Designing a minibinder for a Legionella ankyrin repeat protein

The target is an ankyrin repeat protein from Legionella, or possibly one domain of it: MKLIEYVRSKNINEVETRLSNSYIEDKEINDAFQEACGLGYSNFVELFLNDKRVNPSSPSIQAIDYSFSPSLTDSFGLQQACYNGHLDIVDLLLKDKRSDPSAGDYRCIKLIVDKAESNNNYKQILQKLTDYCWNNYLDYRTGLGDKLSAKIDTILAKDTYNSDESYSIRHHK

The starting binder has 64 residues: NSISESEEDALAMLSSVFSEEELQELMKMSEEDQREFVKENAHKFTDDQLVVLLILLRASQANQ

The predicted pose of the binder on its target:
Amino acid sequence: MKLIEYVRSKNINEVETRLSNSYIEDKEINDAFQEACGLGYSNFVELFLNDKRVNPSSPSIQAIDYSFSPSLTDSFGLQQACYNGHLDIVDLLLKDKRSDPSAGDYRCIKLIVDKAESNNNYKQILQKLTDYCWNNYLDYRTGLGDKLSAKIDTILAKDTYNSDESYSIRHHK
Amino acid sequence: NSISESEEDALAMLSSVFSEEELQELMKMSEEDQREFVKENAHKFTDDQLVVLLILLRASQANQ
């Protein structure tokens, strides 16, 4: 039975036991990591992030098996966590810093903007992604274009908080 | 879980390619049948649509 099936059945003890086995291919471990991200299983994601064979920026194995471009699904764990609304997984992955939100021209942001208009959980994910991009010099505004960037600004301004002056100056000049 | 909200958004994004009925039938297929469908129909989707489709199919497979 592949490692991903133990993630799906929530069997963390078997996942821990199997990770002690150095004979598991890296692609099998990364596939299971991505599944945990998509399912929102934060205890499994933490476990995987501590394993040196995990590459959080890795693409989907299924996409590769379908003969798609390797870059189509770069950082697939982050993509799934964002799209499926798993705020706690997004926090873990951004703190880890090895996932790349710029993958696919900021697809992780692009795919959730409309949801964030009416769903506070997605709005919080959007806030964390944009703060991370700001703090790491990832210019999501140029990547997404003016129309989508203006929509993001409107959504995040609805939090009724006053952004610090430096942030406002940099983004409105 | 929040699959119904993600499914509604995915239906909106994928509606240029799928009817709601066609998407629901795809979500009920075995993993092998889903793979063959994606391989045959990938050219009908933009990259963003493909990623959404793959995320949805992944969630379907987890529920089997």
């Amino acid at each position: 039975m592949k490692l991903i099936e133990y993630v799906r059945s929530k069997n963390i003890n078997e996942v821990e036991t199997r990770l002690s086995n150095s004979y598991i291919e890296d692609k099998e471990i990364n596939d299971a990591f991505q599944e945990a991200c998509g399912l929102g299983y934060s205890n499994f994601v933490e476990l995987f992030l501590n394993d040196k064979r995990v590459n959080p920026s890795s693409p989907s194995i299924q996409a590769i098996d379908y003969s798609f471009s390797p870059s189509l699904t770069d950082s697939f764990g982050l993509q799934q966590a964002c799209y499926n609304g798993h705020l706690d997984i997004v926090d873990l992955l951004l703190k880890d810093k090895r996932s790349d939100p710029s993958a696919g021209d900021y697809r992780c942001i692009k795919l959730i903007v409309d949801k964030a208009e009416s769903n506070n959980n997605y709005k919080q994910i959007l806030q964390k992604l944009t703060d991370y991009c700001w703090n790491n010099y990832l210019d999501y505004r140029t990547g997404l274009g003016d129309k989508l960037s203006a929509k993001i600004d409107t959504i995040l301004a609805k939090d009724t908080y006053n952004s610090d002056e430096s942030y406002s100056i940099r983004h409105h000049k | 879980n929040s699959i119904s909200e993600s499914e509604e958004d995915a239906l909106a994004m994928l509606s240029s390619v799928f009817s709601e009925e066609e998407l629901q039938e795809l979500m009920k297929m075995s993993e092998e049948d889903q793979r063959e469908f994606v391989k045959e129909n990938a050219h009908k989707f933009t990259d963003d649509q493909l990623v959404v489709l793959l995320i949805l199919l992944r969630a379907s497979q987890a529920n089997q």

The target's site spans helices and loops, with aromatic residues (Tyr66, Phe68, Phe76, Tyr83), acidic ones (Asp31, Glu35) and basic ones (Arg107, Lys110). The binder meets it with helices 1, 3 and 4. All structures and binding outcomes here are computed rather than measured.

Each mutant is built from and compared with the incumbent, the best design so far. Changed residues are always the binder's, and the partners they touch are the target's.

1. Binder Arg35 rests on target Tyr66, Ile55 on Phe76, Gln80 and Tyr83, and Arg58 forms salt bridges with Asp31 and Glu35. Does R35V/I55V/R58L improve binding? Prediction: No, it is a regression. Val35 still reaches Tyr66, but Val55 keeps only Phe76, and Leu58 moves to Gln62 and Ala63. Lost charge pairing and thinner packing along helix 4 may both contribute.

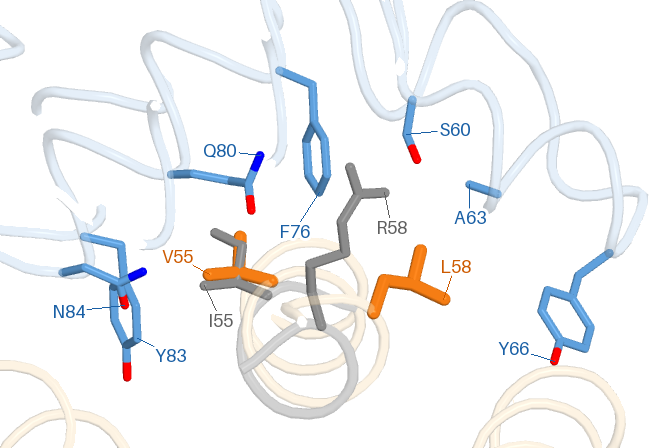
R58L and I55V near target Ala63, Phe76 and Tyr83, with old side chains gray, new ones orange and target residues blue. Each close-up shows one of several predicted models, with close polar atoms joined by dashes; the text counts only contacts that most of the models share.

2. Binder Val38 in helix 3 touches Tyr66 and Phe68, while Asp48 in helix 4 pairs with Arg107 and Lys110. Should V38Y/D48L be avoided? Prediction: Yes, binding drops. Tyr38 keeps the same partners, and Leu48 lies against the basic pair without salt bridges. Binder Met13 and Val52 also leave target Leu111, and the new packing apparently fails to offset these losses.

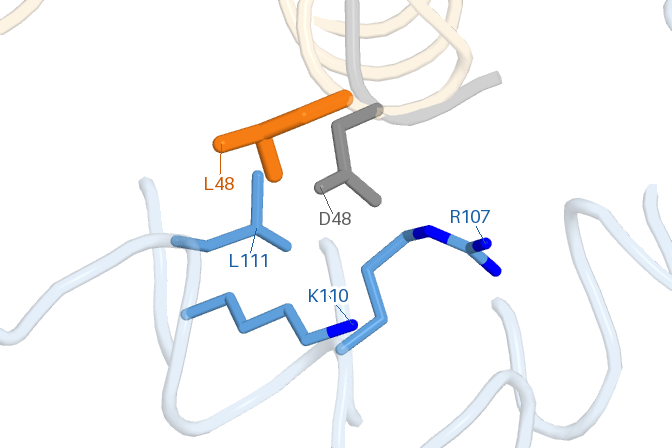
D48L beside target Arg107, Lys110 and Leu111.

3. Binder Arg35 touches Tyr66, Arg58 holds the acidic pair, and Gln61 hydrogen-bonds to Gln62. What is the consequence of R35L/R58G/Q61R? Prediction: Reduced binding. Leu35 retains Tyr66, but Gly58 has no side chain for salt bridges, and Arg61 sits near the similarly charged target Arg8. Poorer charge matching is a likely cause.

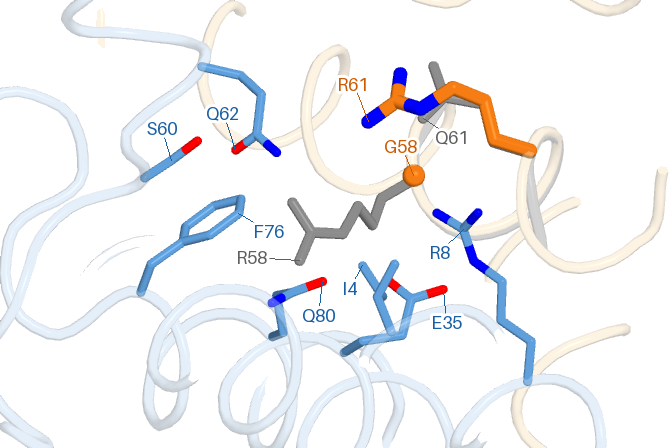
R58G and Q61R with target Arg8, Glu35 and Gln62.

4. Binder Glu5 in helix 1 hydrogen-bonds to Asn119, and Asp47 in helix 4 leans on Leu72. Can E5D/D47N out-bind the incumbent? Prediction: No, it roughly ties. The shorter Asp5 has no lasting contact, while Asn47 still meets Leu72, suggesting that the lost hydrogen bond matters little.

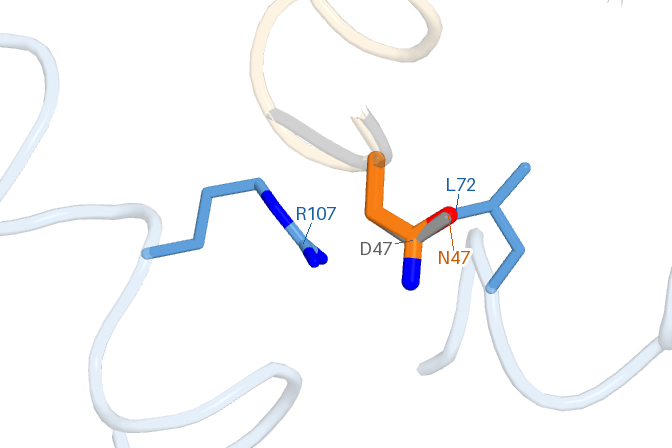
D47N beside target Leu72 and Arg107.

5. Binder Ile55 nestles among Phe76, Gln80 and Tyr83, and Gln61 bonds to Gln62. Does I55K/Q61S raise, lower or preserve binding? Prediction: It lowers it sharply. The mutant cannot be placed reliably on the target, so its contacts are unknown. Burying a charged lysine among aromatic rings is a plausible cost, though Q61S may contribute.

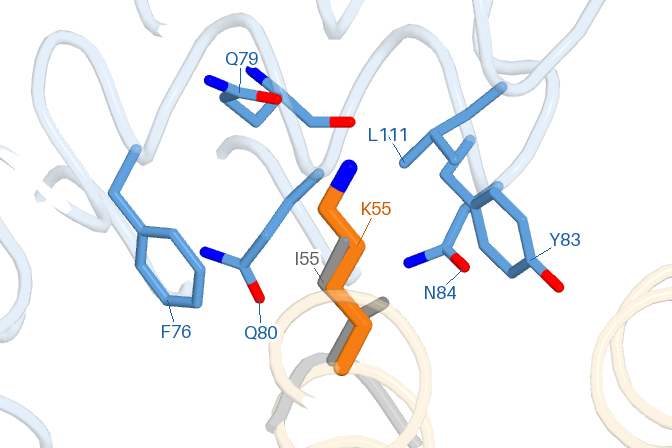
I55K laid onto the earlier design's pose, among target Phe76, Gln80 and Tyr83.

6. Binder Met13 in helix 1 touches Leu111, Asp48 holds the basic pair, and Ile55 lies against Phe76 and Tyr83. Would M13W/D48Q/I55L bind less well than the incumbent? Prediction: Yes, far less well. Trp13 meets Lys110 and Leu111, Gln48 offers only a hydrogen bond to Arg107, and Leu55 adds Leu111 to the old contacts. Lost salt bridges and altered shape around Leu111 could share the blame.

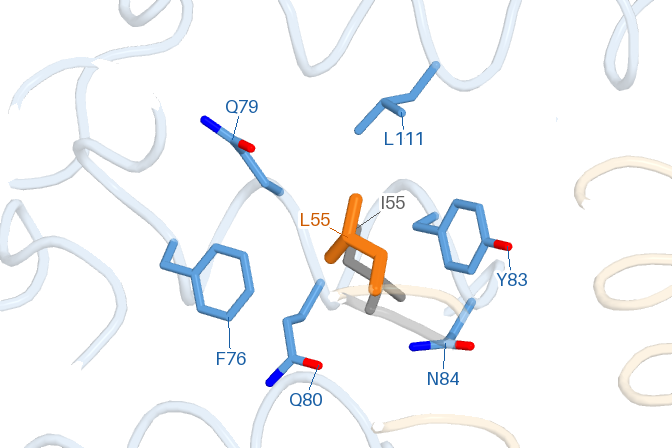
I55L among target Phe76, Gln80, Tyr83 and Leu111.

7. Binder Glu5 bonds to Asn119, and Asp47 touches Leu72. Is E5D/D47P an improvement? Prediction: No, binding is about the same. Asp5 only grazes Lys115 and Asn119, as Pro47 does Leu72 and Arg107. Neither original contact appears essential.

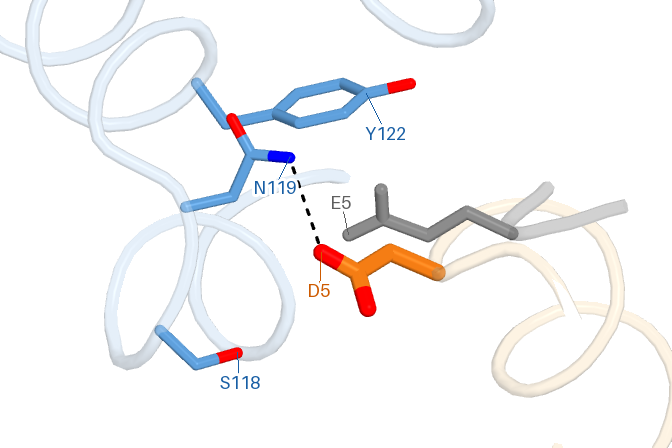
E5D near target Ser118, Asn119 and Tyr122.

8. Binder Ser2, in a loop, brushes Asn84, Asp47 touches Leu72, and Leu54 in helix 4 rests on Tyr66 and Phe68. Should S2L/D47I/L54A be avoided? Prediction: Yes, binding falls. Leu2 finds no stable partner, Ile47 keeps Leu72, and Ala54 hardly reaches the target. Since position 47 tolerates other changes, the lost leucine packing is the likeliest cause.

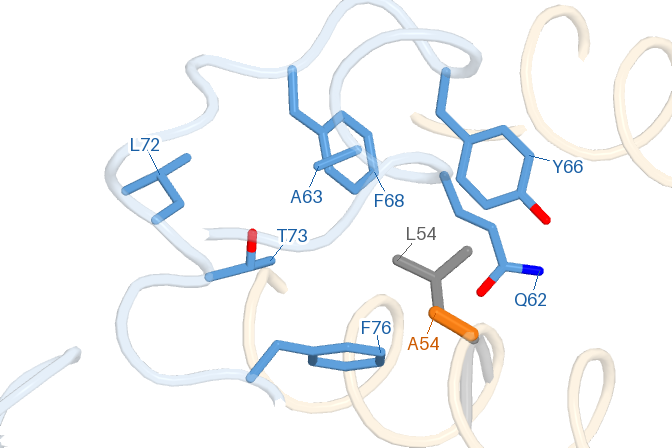
L54A with target Tyr66, Phe68 and Phe76.

9. Binder Arg35 lies on Tyr66, and Asp48 pairs with Arg107 and Lys110. What does R35Y/D48Y do to binding? Prediction: It leaves it essentially unaltered. Tyr35 adds Gln62, and Tyr48 lies against Lys110 and Leu111. The salt bridges thus seem replaceable, perhaps because packing by either tyrosine compensates.

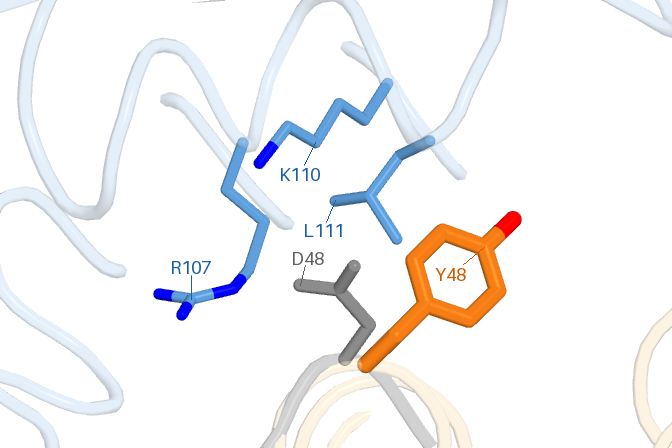
D48Y beside target Arg107, Lys110 and Leu111.

10. Binder Glu5 contacts Asn119, Asp48 the basic pair, and Ile55 Phe76, Gln80 and Tyr83. Can E5H/D48E/I55N out-bind the incumbent? Prediction: No, it falls far short. His5 loses contact, Glu48 preserves the salt bridges, and Asn55 loses Phe76. Placing a polar amide in this largely hydrophobic spot probably costs most, although that change is not isolated.

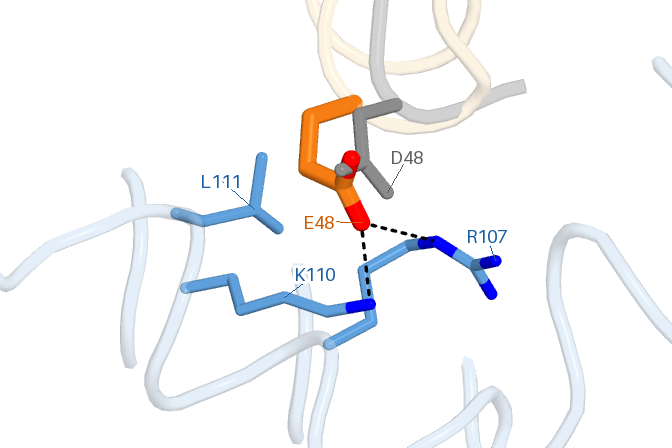
D48E with target Arg107, Lys110 and Leu111.

11. Consider D48W/R58K, where binder Asp48 holds the basic pair and Arg58 the acidic pair. Does it raise, lower or preserve binding? Prediction: It lowers it greatly. Trp48 merely rests on Arg107. Lys58 keeps its salt bridges but lacks arginine's hydrogen bond to the Asp31 backbone. That loss, or a poor fit of the bulky tryptophan, may be responsible.

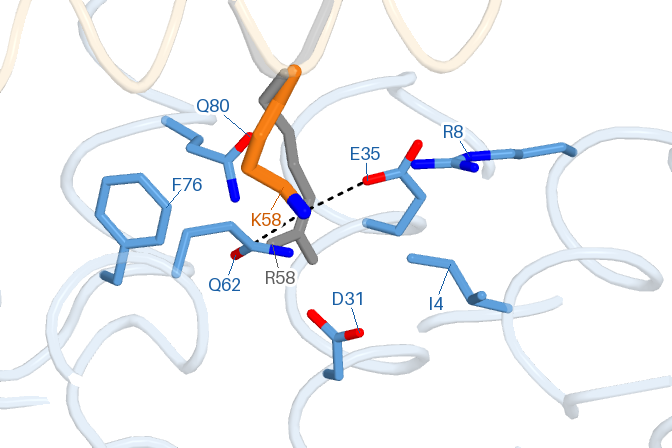
R58K near target Arg8, Asp31 and Glu35.

12. Binder Asp9 in helix 1 hydrogen-bonds to Tyr83 and touches Lys115, while Lys39 in helix 3 lies on Tyr66. Would D9P/K39Q bind less well? Prediction: No, about as well. Pro9 keeps only Lys115, and Gln39 adds a hydrogen bond to the Tyr66 backbone, possibly balancing the loss.

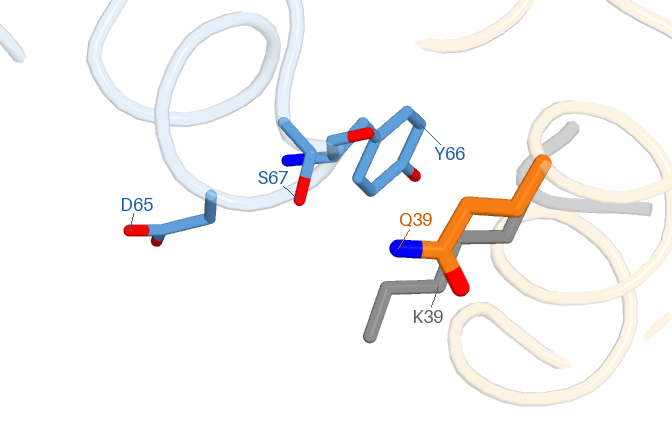
K39Q beside target Asp65, Tyr66 and Ser67.

13. Binder Ala10 makes a backbone hydrogen bond to Tyr83, and Asp48 pairs with Arg107 and Lys110. Does A10V/D48T improve binding? Prediction: No, it is a regression. Val10 scarcely meets Tyr83, and Thr48 touches Lys110 and Leu111 without charge pairing. Binder Asp47 picks up Arg107, apparently too little to repay the losses at both spots.

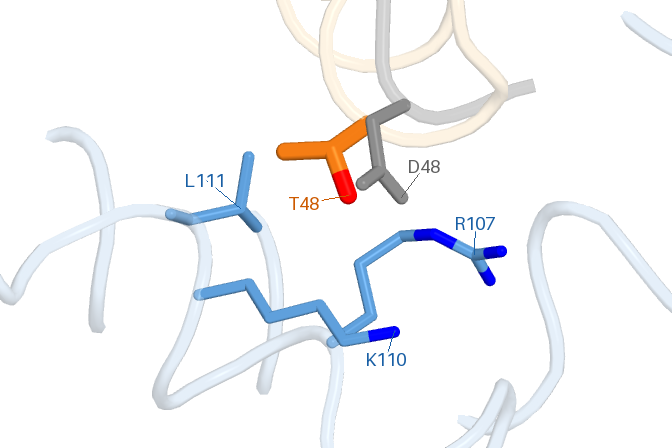
D48T with target Arg107, Lys110 and Leu111.

14. Binder Ser6 in helix 1 hydrogen-bonds to Tyr122 and, through its backbone, to Tyr83. Ala59 in helix 4 has no regular partner. Should S6V/A59N be avoided? Prediction: No, it boosts binding. Val6 settles against Tyr83 and Asn84, and Asn59 hydrogen-bonds to Asn84. Nonpolar packing, the amide's longer reach, or both could explain the gain. This mutant replaces the starting design as incumbent.

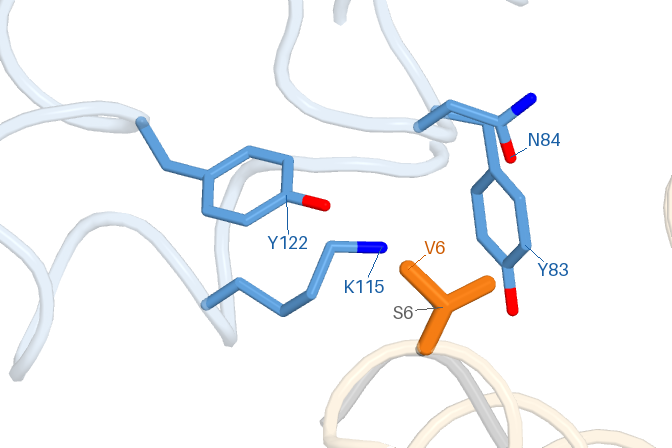
S6V among target Tyr83, Asn84 and Tyr122.

15. In helix 4, binder Leu50 touches Phe68 and Leu72, and Val52 touches Tyr83 and Leu111. What is the consequence of L50Y/V52L? Prediction: Essentially unaltered binding. Tyr50 additionally reaches Ala63 and Tyr66, while Leu52 keeps only Tyr83. Gains and losses may cancel, and neither change is kept.

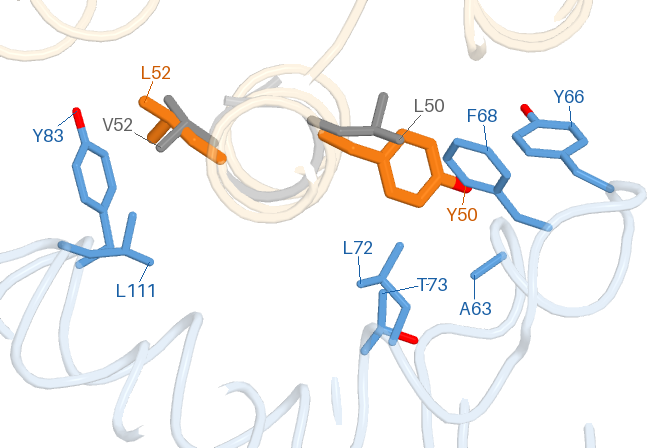
L50Y and V52L with target Tyr66, Phe68, Leu72 and Tyr83.

16. Binder Val6 rests on Tyr83 and Asn84, and Asn59 bonds to Asn84. Can V6S/N59R out-bind the incumbent? Prediction: No, it falls short. Ser6 does not recover its original hydrogen bonds, and Arg59 only skims Asn84. This supports the value of that patch without separating the two positions.

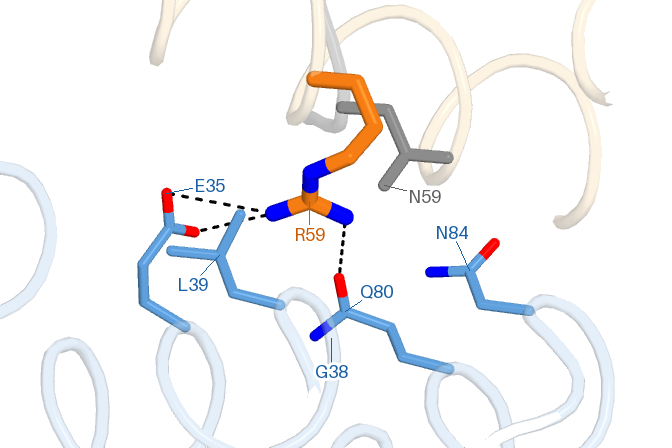
N59R near target Glu35, Gln80 and Asn84.

17. Binder Met13 touches Leu111, Arg35 touches Tyr66, and Asp47 touches Leu72. Does M13E/R35A/D47E raise, lower or preserve binding? Prediction: It raises it. Glu13 hydrogen-bonds to Tyr83, Ala35 retains Tyr66, and the longer Glu47 keeps Leu72 while forming a salt bridge with Arg107. These polar links may outweigh binder Asp9 losing Tyr83, but no single change can be credited. All three are kept.

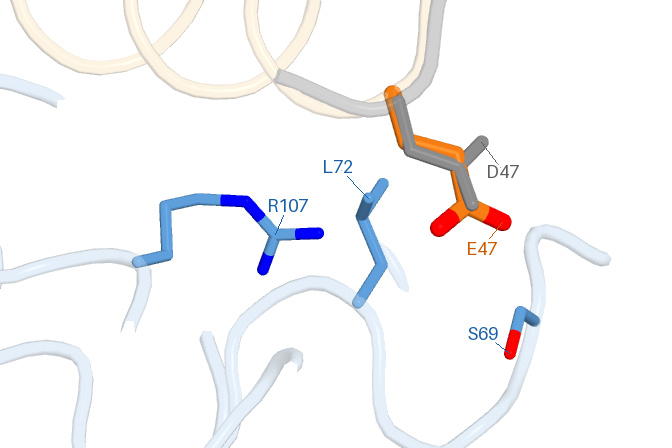
D47E beside target Ser69, Leu72 and Arg107.

The best design overall carries S6V/M13E/R35A/D47E/A59N. It has a confidently modelled interface and is predicted to bind far better than the start: NSISEVEEDALAELSSVFSEEELQELMKMSEEDQAEFVKENAHKFTEDQLVVLLILLRNSQANQ

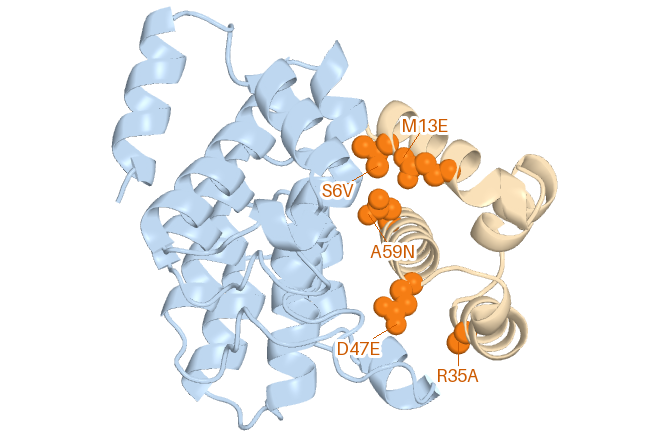
The final complex, with the target pale blue, the binder pale orange and side chains that differ from the start as orange spheres.

The predictions favor a binder whose helix 4 has a hydrophobic middle flanked by charges. Binder Ile55 fits against target Phe76 and Tyr83, supported by nonpolar residues at 50, 51 and 52, and probably by Leu54. On one side, binder Glu47 and Asp48 meet the target's basic patch at Arg107 and Lys110. On the other, binder Arg58 meets Asp31 and Glu35. Around target Tyr83 and Asn84, the favored set is a small hydrophobic residue at binder position 6, glutamate at 13 and asparagine at 59. Helix 3 covers target Tyr66 and Phe68 and needs no arginine at 35.

The predictions disfavor polar or charged residues at binder position 55, and even valine and leucine there appear only in weaker mutants. They also argue against replacing Arg58, shrinking Leu54 or placing more positive charge near target Arg8. Asp48 is best kept, since only the mutant with tyrosines at both 35 and 48 replaces it without a predicted loss. Because every mutant combines changes, these preferences for individual positions remain inferences.